The target is a translation initiation factor from Bacteroidota: MKKKKRITIYTDEPEYNQENEAQDLSPAEQNLFVCLDKKNRGGKVVTLVQRFVGSDEEIESLCKSLKQFCGVGGSVKDQEIIIQGDQRDKISTFLTKKKYPHKVR

The starting design is a 92-residue minibinder: SEIIEIGGMTIEFVNDNVALLYYKDGDRTFYIQLRINEKGDLTIVAKLTDKERRRTINLIKRFKKRDFDFNAESIFKAFIKFLKILLLLANQ

The two are predicted to dock like this:
Amino acid sequence: MKKKKRITIYTDEPEYNQENEAQDLSPAEQNLFVCLDKKNRGGKVVTLVQRFVGSDEEIESLCKSLKQFCGVGGSVKDQEIIIQGDQRDKISTFLTKKKYPHKVR
Amino acid sequence: SEIIEIGGMTIEFVNDNVALLYYKDGDRTFYIQLRINEKGDLTIVAKLTDKERRRTINLIKRFKKRDFDFNAESIFKAFIKFLKILLLLANQ
């Protein structure tokens, strides 16, 4: 059976061809999620920064900036930033200064 | 913000101009963000992260002055369309 489903959200293709060349989000276009994680860490805590959209180079650059601002270790794993300890307040301060919309839990 | 959860899928209405959909299927995570800016331009972001293949695919589409009703049905329809595109790209 052929049943056509029409998704009307983006069916007008000709007027958008130029916009397809934009590959990066600005900081203001992100919606980051900052939360603690204790799972499988022997009682130690880390702060996660999730929902980043961008290249590996961009997320690594953000991770580096966060490590420097917080003065602690960290890494990128599975396109998420992991910062040692509970750094939610410092991370939120940095993200606010750099115009990254975010939520903290 | 309003959050709707259905069978491993989370839809979050951040505000009147921003909505997110998050879906996890085993080692694969699918994410879509829809945003309308001050000029009425719609930006759709679609992201696939595949832990098994250690691969991430990002897709960004921008539409000038596009009406989009921020409701669960419309967001889900956009997700299905972009999910198909992400899976096609992932199979290359």

All structures and binding outcomes here are computed predictions, not measurements.

## Mutant 1: Q33K, N58L, R66K

In the starting design, the first template, Q33 hydrogen-bonds to the target's N31 and E29 backbone, N58 bonds to the target's G54 backbone, and loop residue R66 rests on target D12. Together, Q33K, N58L and R66K seem to hurt predicted binding badly. No reliable pose emerges. Lost hydrogen bonds may be responsible, but no single change can be blamed.

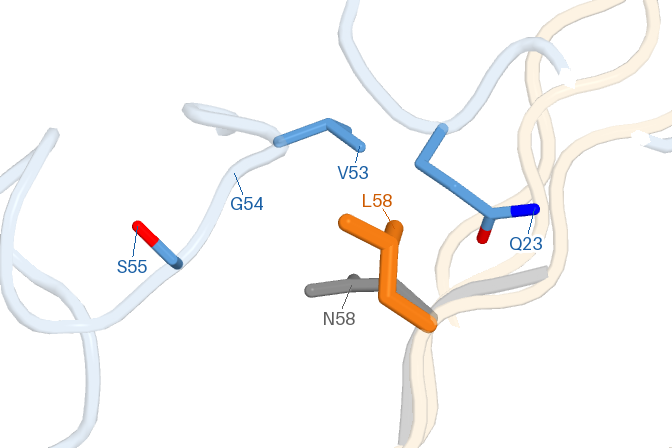
N58L overlaid on the template's pose near target V53 and G54, with the old side chain gray, the new one orange and target residues blue. These views use one predicted model apiece and draw its polar contacts as dashes; some don't hold up in repeat predictions, and the text doesn't count them.

## Mutant 2: L42E

L42, on strand 5, only grazes target I9. Incorporating L42E is predicted to reduce affinity sharply, leaving no dependable pose. So faint a contact explains little; a charge here may disturb the binder's own packing.

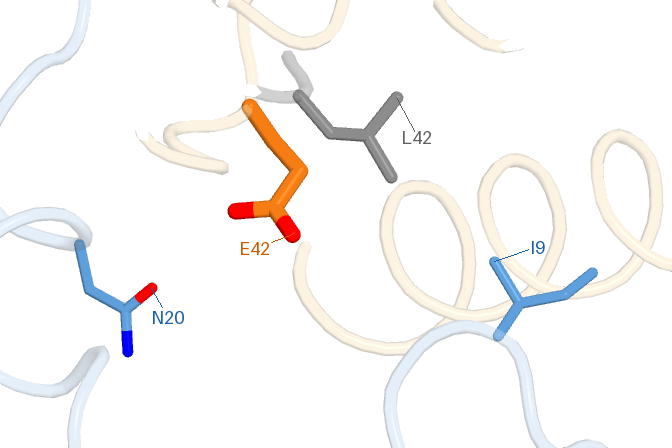
L42E overlaid on the template's pose, with target I9 and N20.

## Mutant 3: F63I

F63, on strand 6, has no lasting contact with the target. The F63I variant is predicted to associate more readily and becomes the template. The pose shifts: I63 meets target Y16, while binder Y22 and L59 settle against target R51 and I9. The smaller side chain may permit a better overall seating.

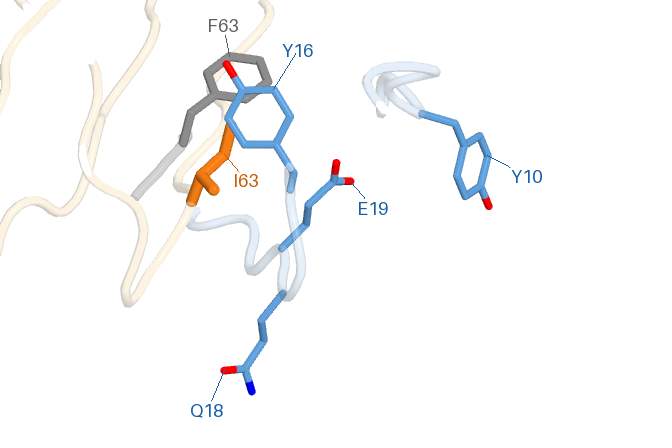
F63I with target Y10, Y16, Q18 and E19.

## Mutant 4: E12D, R35K, K64L

Binder E12 forms a salt bridge with target K103, R35 lies against target E29, and K64 makes no regular contact. With E12D, R35K and K64L, modelled engagement fades greatly, and no pose is trustworthy. The shorter aspartate might fall short of K103, but the three effects cannot be separated.

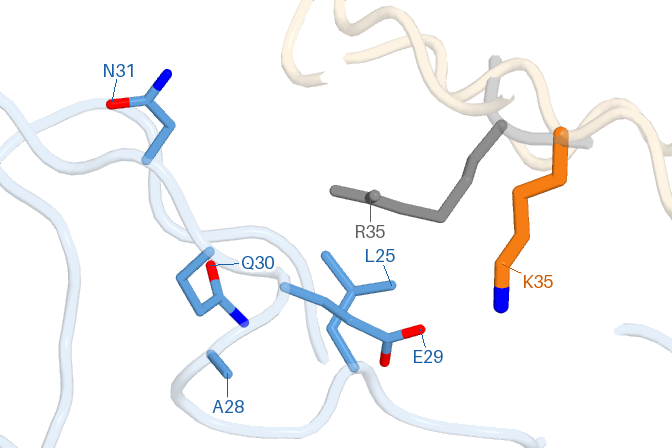
R35K with target A28, E29, Q30 and N31.

## Mutant 5: N58I, L59I, K61V

Along strand 6, N58 now only brushes the target's R6, I7, G54 and Q79. L59 leans on target I7 and I9, and K61 on target T11. When N58I, L59I and K61V are applied, predicted binding strengthens, and all three enter the template.

I58 forms a backbone-to-backbone hydrogen bond with target I7 and covers target G54. I59 keeps the I9 contact, and V61 skims the same residue. Beta-branched side chains favor extended strands, so the trio may encourage pairing with the target's strand.

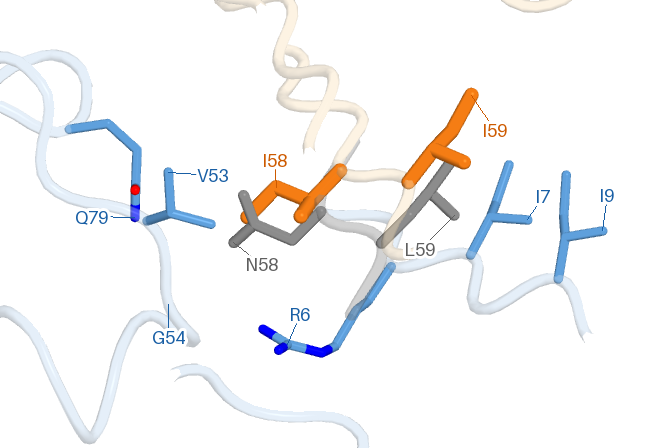
N58I and L59I with target R6, I7, I9 and G54.

## Mutant 6: L20Y

L20, on strand 3, sits against target N31. L20Y seems to do great harm to predicted binding. The tyrosine still touches N31, but binder Q33 loses its hydrogen bond to that residue. Binder Y31 bonds to it instead, and R35 gains a bond to the target's Q30 backbone. The bulky ring probably forces a less favorable polar network.

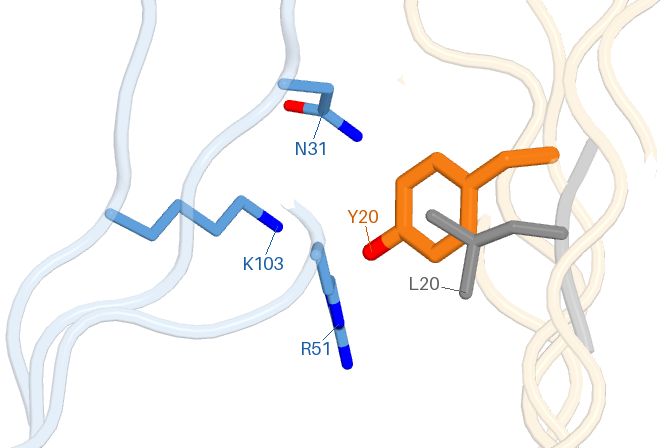
L20Y with target N31, R51 and K103.

## Mutant 7: K65L

Loop residue K65 has no persistent target contact. Incorporating K65L is not expected to alter affinity appreciably, and the template stays. Leucine finds no partner either. Distant contacts shift to no net benefit, including a new bond from binder K47 to the target's Q79 backbone and packing of binder I60 on target V53.

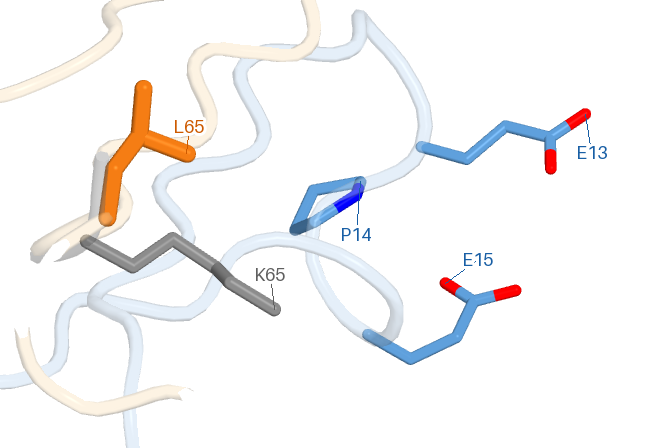
K65L with target E13, P14 and E15.

## Mutant 8: V45A

V45, on strand 5, presses against the target's hydrophobic L25 and V53. The V45A variant is predicted to associate more readily and takes over as the template. Alanine keeps both contacts, while binder L20 leaves target N31. A smaller side chain may let the surfaces settle together. The K47 and I60 contacts seen with K65L also appear, but they brought no gain there and are unlikely to be the whole explanation.

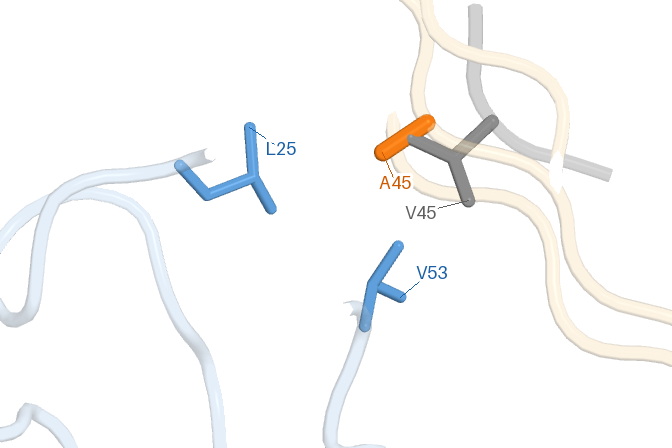
V45A with target L25 and V53.

## Mutant 9: E12L, I58L, I85A

E12 holds the salt bridge to target K103, I58 pairs with target I7 and touches R6 and G54, and helix residue I85 grazes target I9. With E12L, I58L and I85A, computed engagement falls steeply.

A85 reaches I9, but L12 cannot form a salt bridge and L58 lacks the backbone bond. L58 meets target V53 as binder A45 and I60 lose it. Any of these losses could contribute.

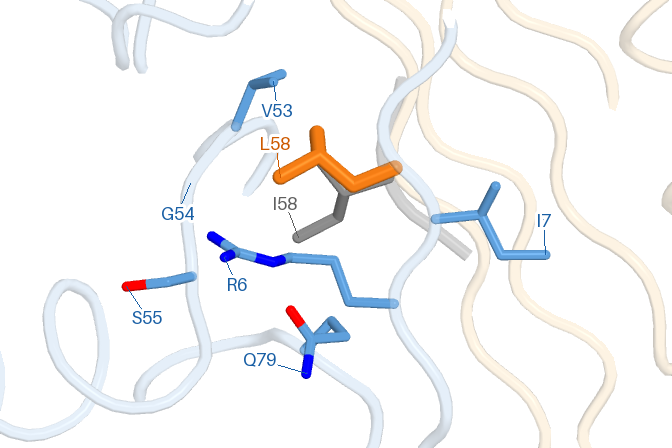
I58L with target R6, I7, V53 and G54.

## Mutant 10: R35V

R35, on strand 4, lies against target E29 and hydrogen-bonds to its backbone. When R35V is applied, predicted binding persists about unchanged, so the template stands. Valine scarcely reaches E29, but binder T43 gains a hydrogen bond to it, perhaps compensating.

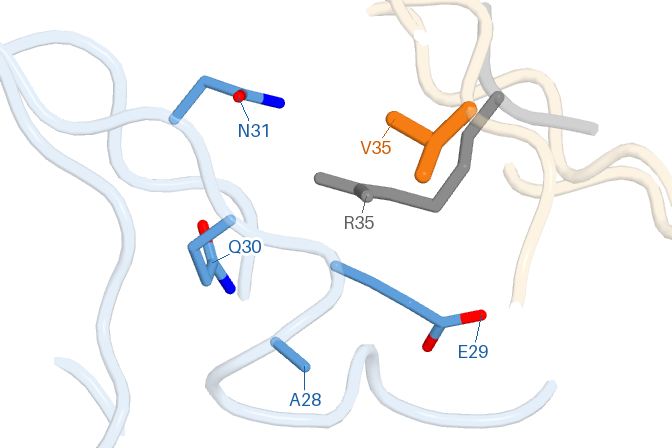
R35V with target A28, E29, Q30 and N31.

## Mutant 11: I32V

I32, also on strand 4, makes no sustained target contact. I32V seems to hurt binding in the prediction. Valine makes none either, and binder L20 returns to target N31. The contacts do not explain the decline; the missing methyl group may loosen the binder's core.

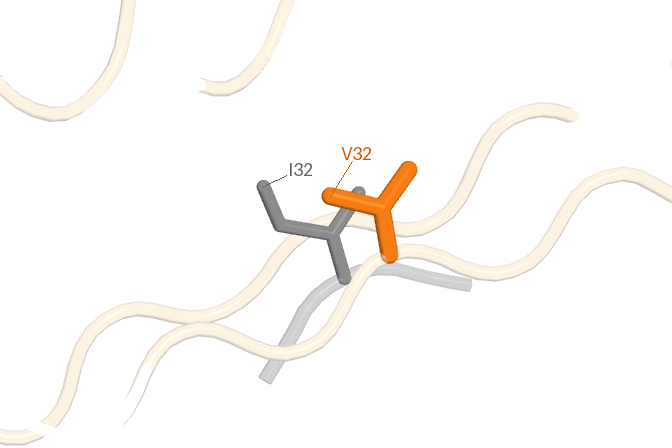
I32V, with no target residue close enough to draw.

## Mutant 12: I58M

I58 touches target R6 and G54 and pairs with the backbone of target I7. Incorporating I58M leaves expected affinity much the same, and isoleucine stays. Methionine preserves the backbone bond and G54 contact while trading R6 for target V53. Beta branching therefore appears optional here, provided the strands still pair.

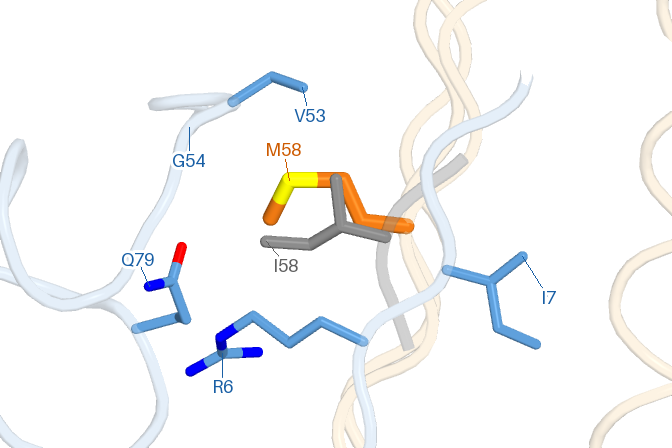
I58M with target R6, I7, V53 and G54.

## Mutant 13: A78T

A78 lies in the binder's helix, without regular target contact. The A78T variant is predicted to associate about as readily as the template and is not kept. Threonine also stays clear of the target, and binder R54 slips off target K2 at no apparent cost.

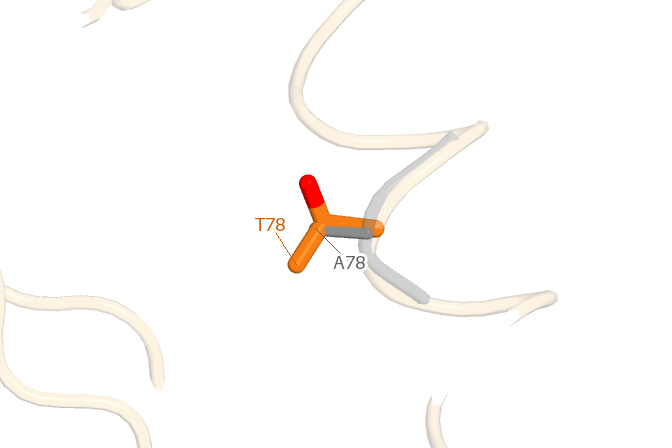
A78T, with the old binder overlaid on the new pose and no target residue close enough to draw.

## Mutant 14: R54K

R54, on strand 6, rests on target K2 and shares a backbone hydrogen bond with target K3. The R54K variant's modelled engagement remains roughly steady, leaving the template in place. Lysine gives up both contacts and just brushes target K4. Binder I59 leaves target I9, but I57 and L89 gain contacts with target I7 and I9, possibly offsetting the losses.

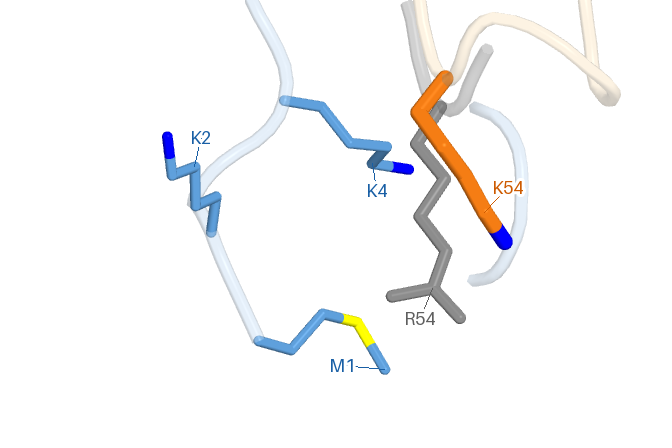
R54K with target M1, K2 and K4.

## Mutant 15: I60F

I60, on strand 6, nestles against target A22, L25 and V53. When I60F is applied, predicted binding weakens greatly. The ring keeps L25 and V53 and reaches target T8 and D24, but binder R62 loses its bonds to the target's Q23 and D24 backbone, and I59 leaves target I9. The extra bulk probably displaces its neighbors.

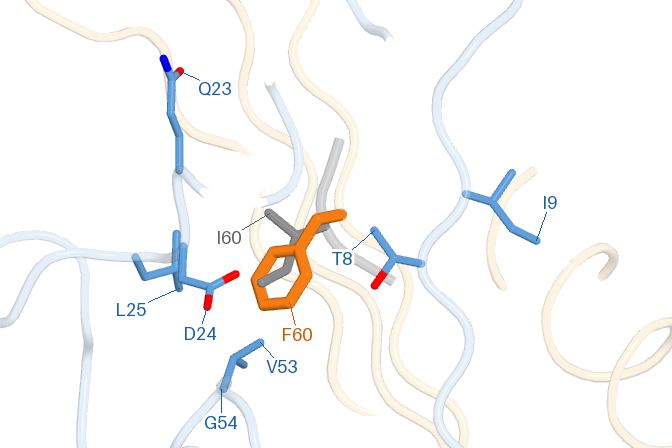
I60F with target T8, D24, L25 and V53.

## Mutant 16: Y22H

Y22, on strand 3, lies against target R51. Y22H seems to weaken predicted binding. Histidine holds no stable contact, the pose shifts, and binder R54, I59 and L89 lose their packing on the target. Tyrosine's larger ring may support the arginine better and so steady the complex.

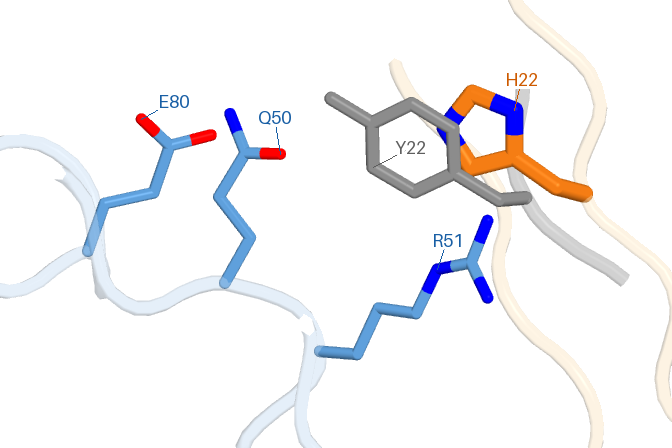
Y22H with target Q50, R51 and E80.

## The final design

The best design is mutant 8, which carries V45A, N58I, L59I, K61V and F63I. It has a confidently modelled interface and is predicted to bind far better than the start.

Its sequence is: SEIIEIGGMTIEFVNDNVALLYYKDGDRTFYIQLRINEKGDLTIAAKLTDKERRRTIIIIVRIKKRDFDFNAESIFKAFIKFLKILLLLANQ

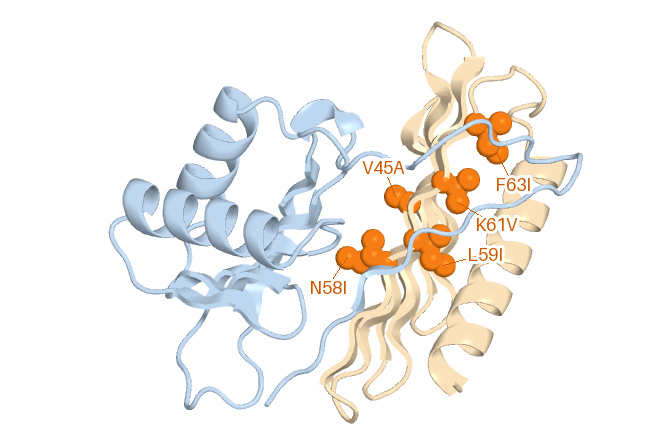
The final complex, target pale blue and binder pale orange, with side chains that differ from the start as orange spheres.

The predictions favor a binder strand that pairs, through positions 54, 56 and 58, with the backbone of target K3, K5 and I7. Isoleucine or methionine suits position 58, and the isoleucines at 59 and 63 meet target I9 and Y16. The hydrophobic patch at target L25 and V53 prefers modest side chains, alanine at 45 and isoleucine at 60, while tyrosines at 22 and 31 cover target R51.

The favored design also retains polar partners: E12 for target K103, Q33 for target N31, K47 for target F52 and Q79, and R62 for target Q23, D24 and E29. Positions 35, 54, 65 and 78 tolerate the single changes tried. The predictions argue against large aromatic rings at 20 and 60, a negative charge at 42, and smaller side chains at 22 and 32.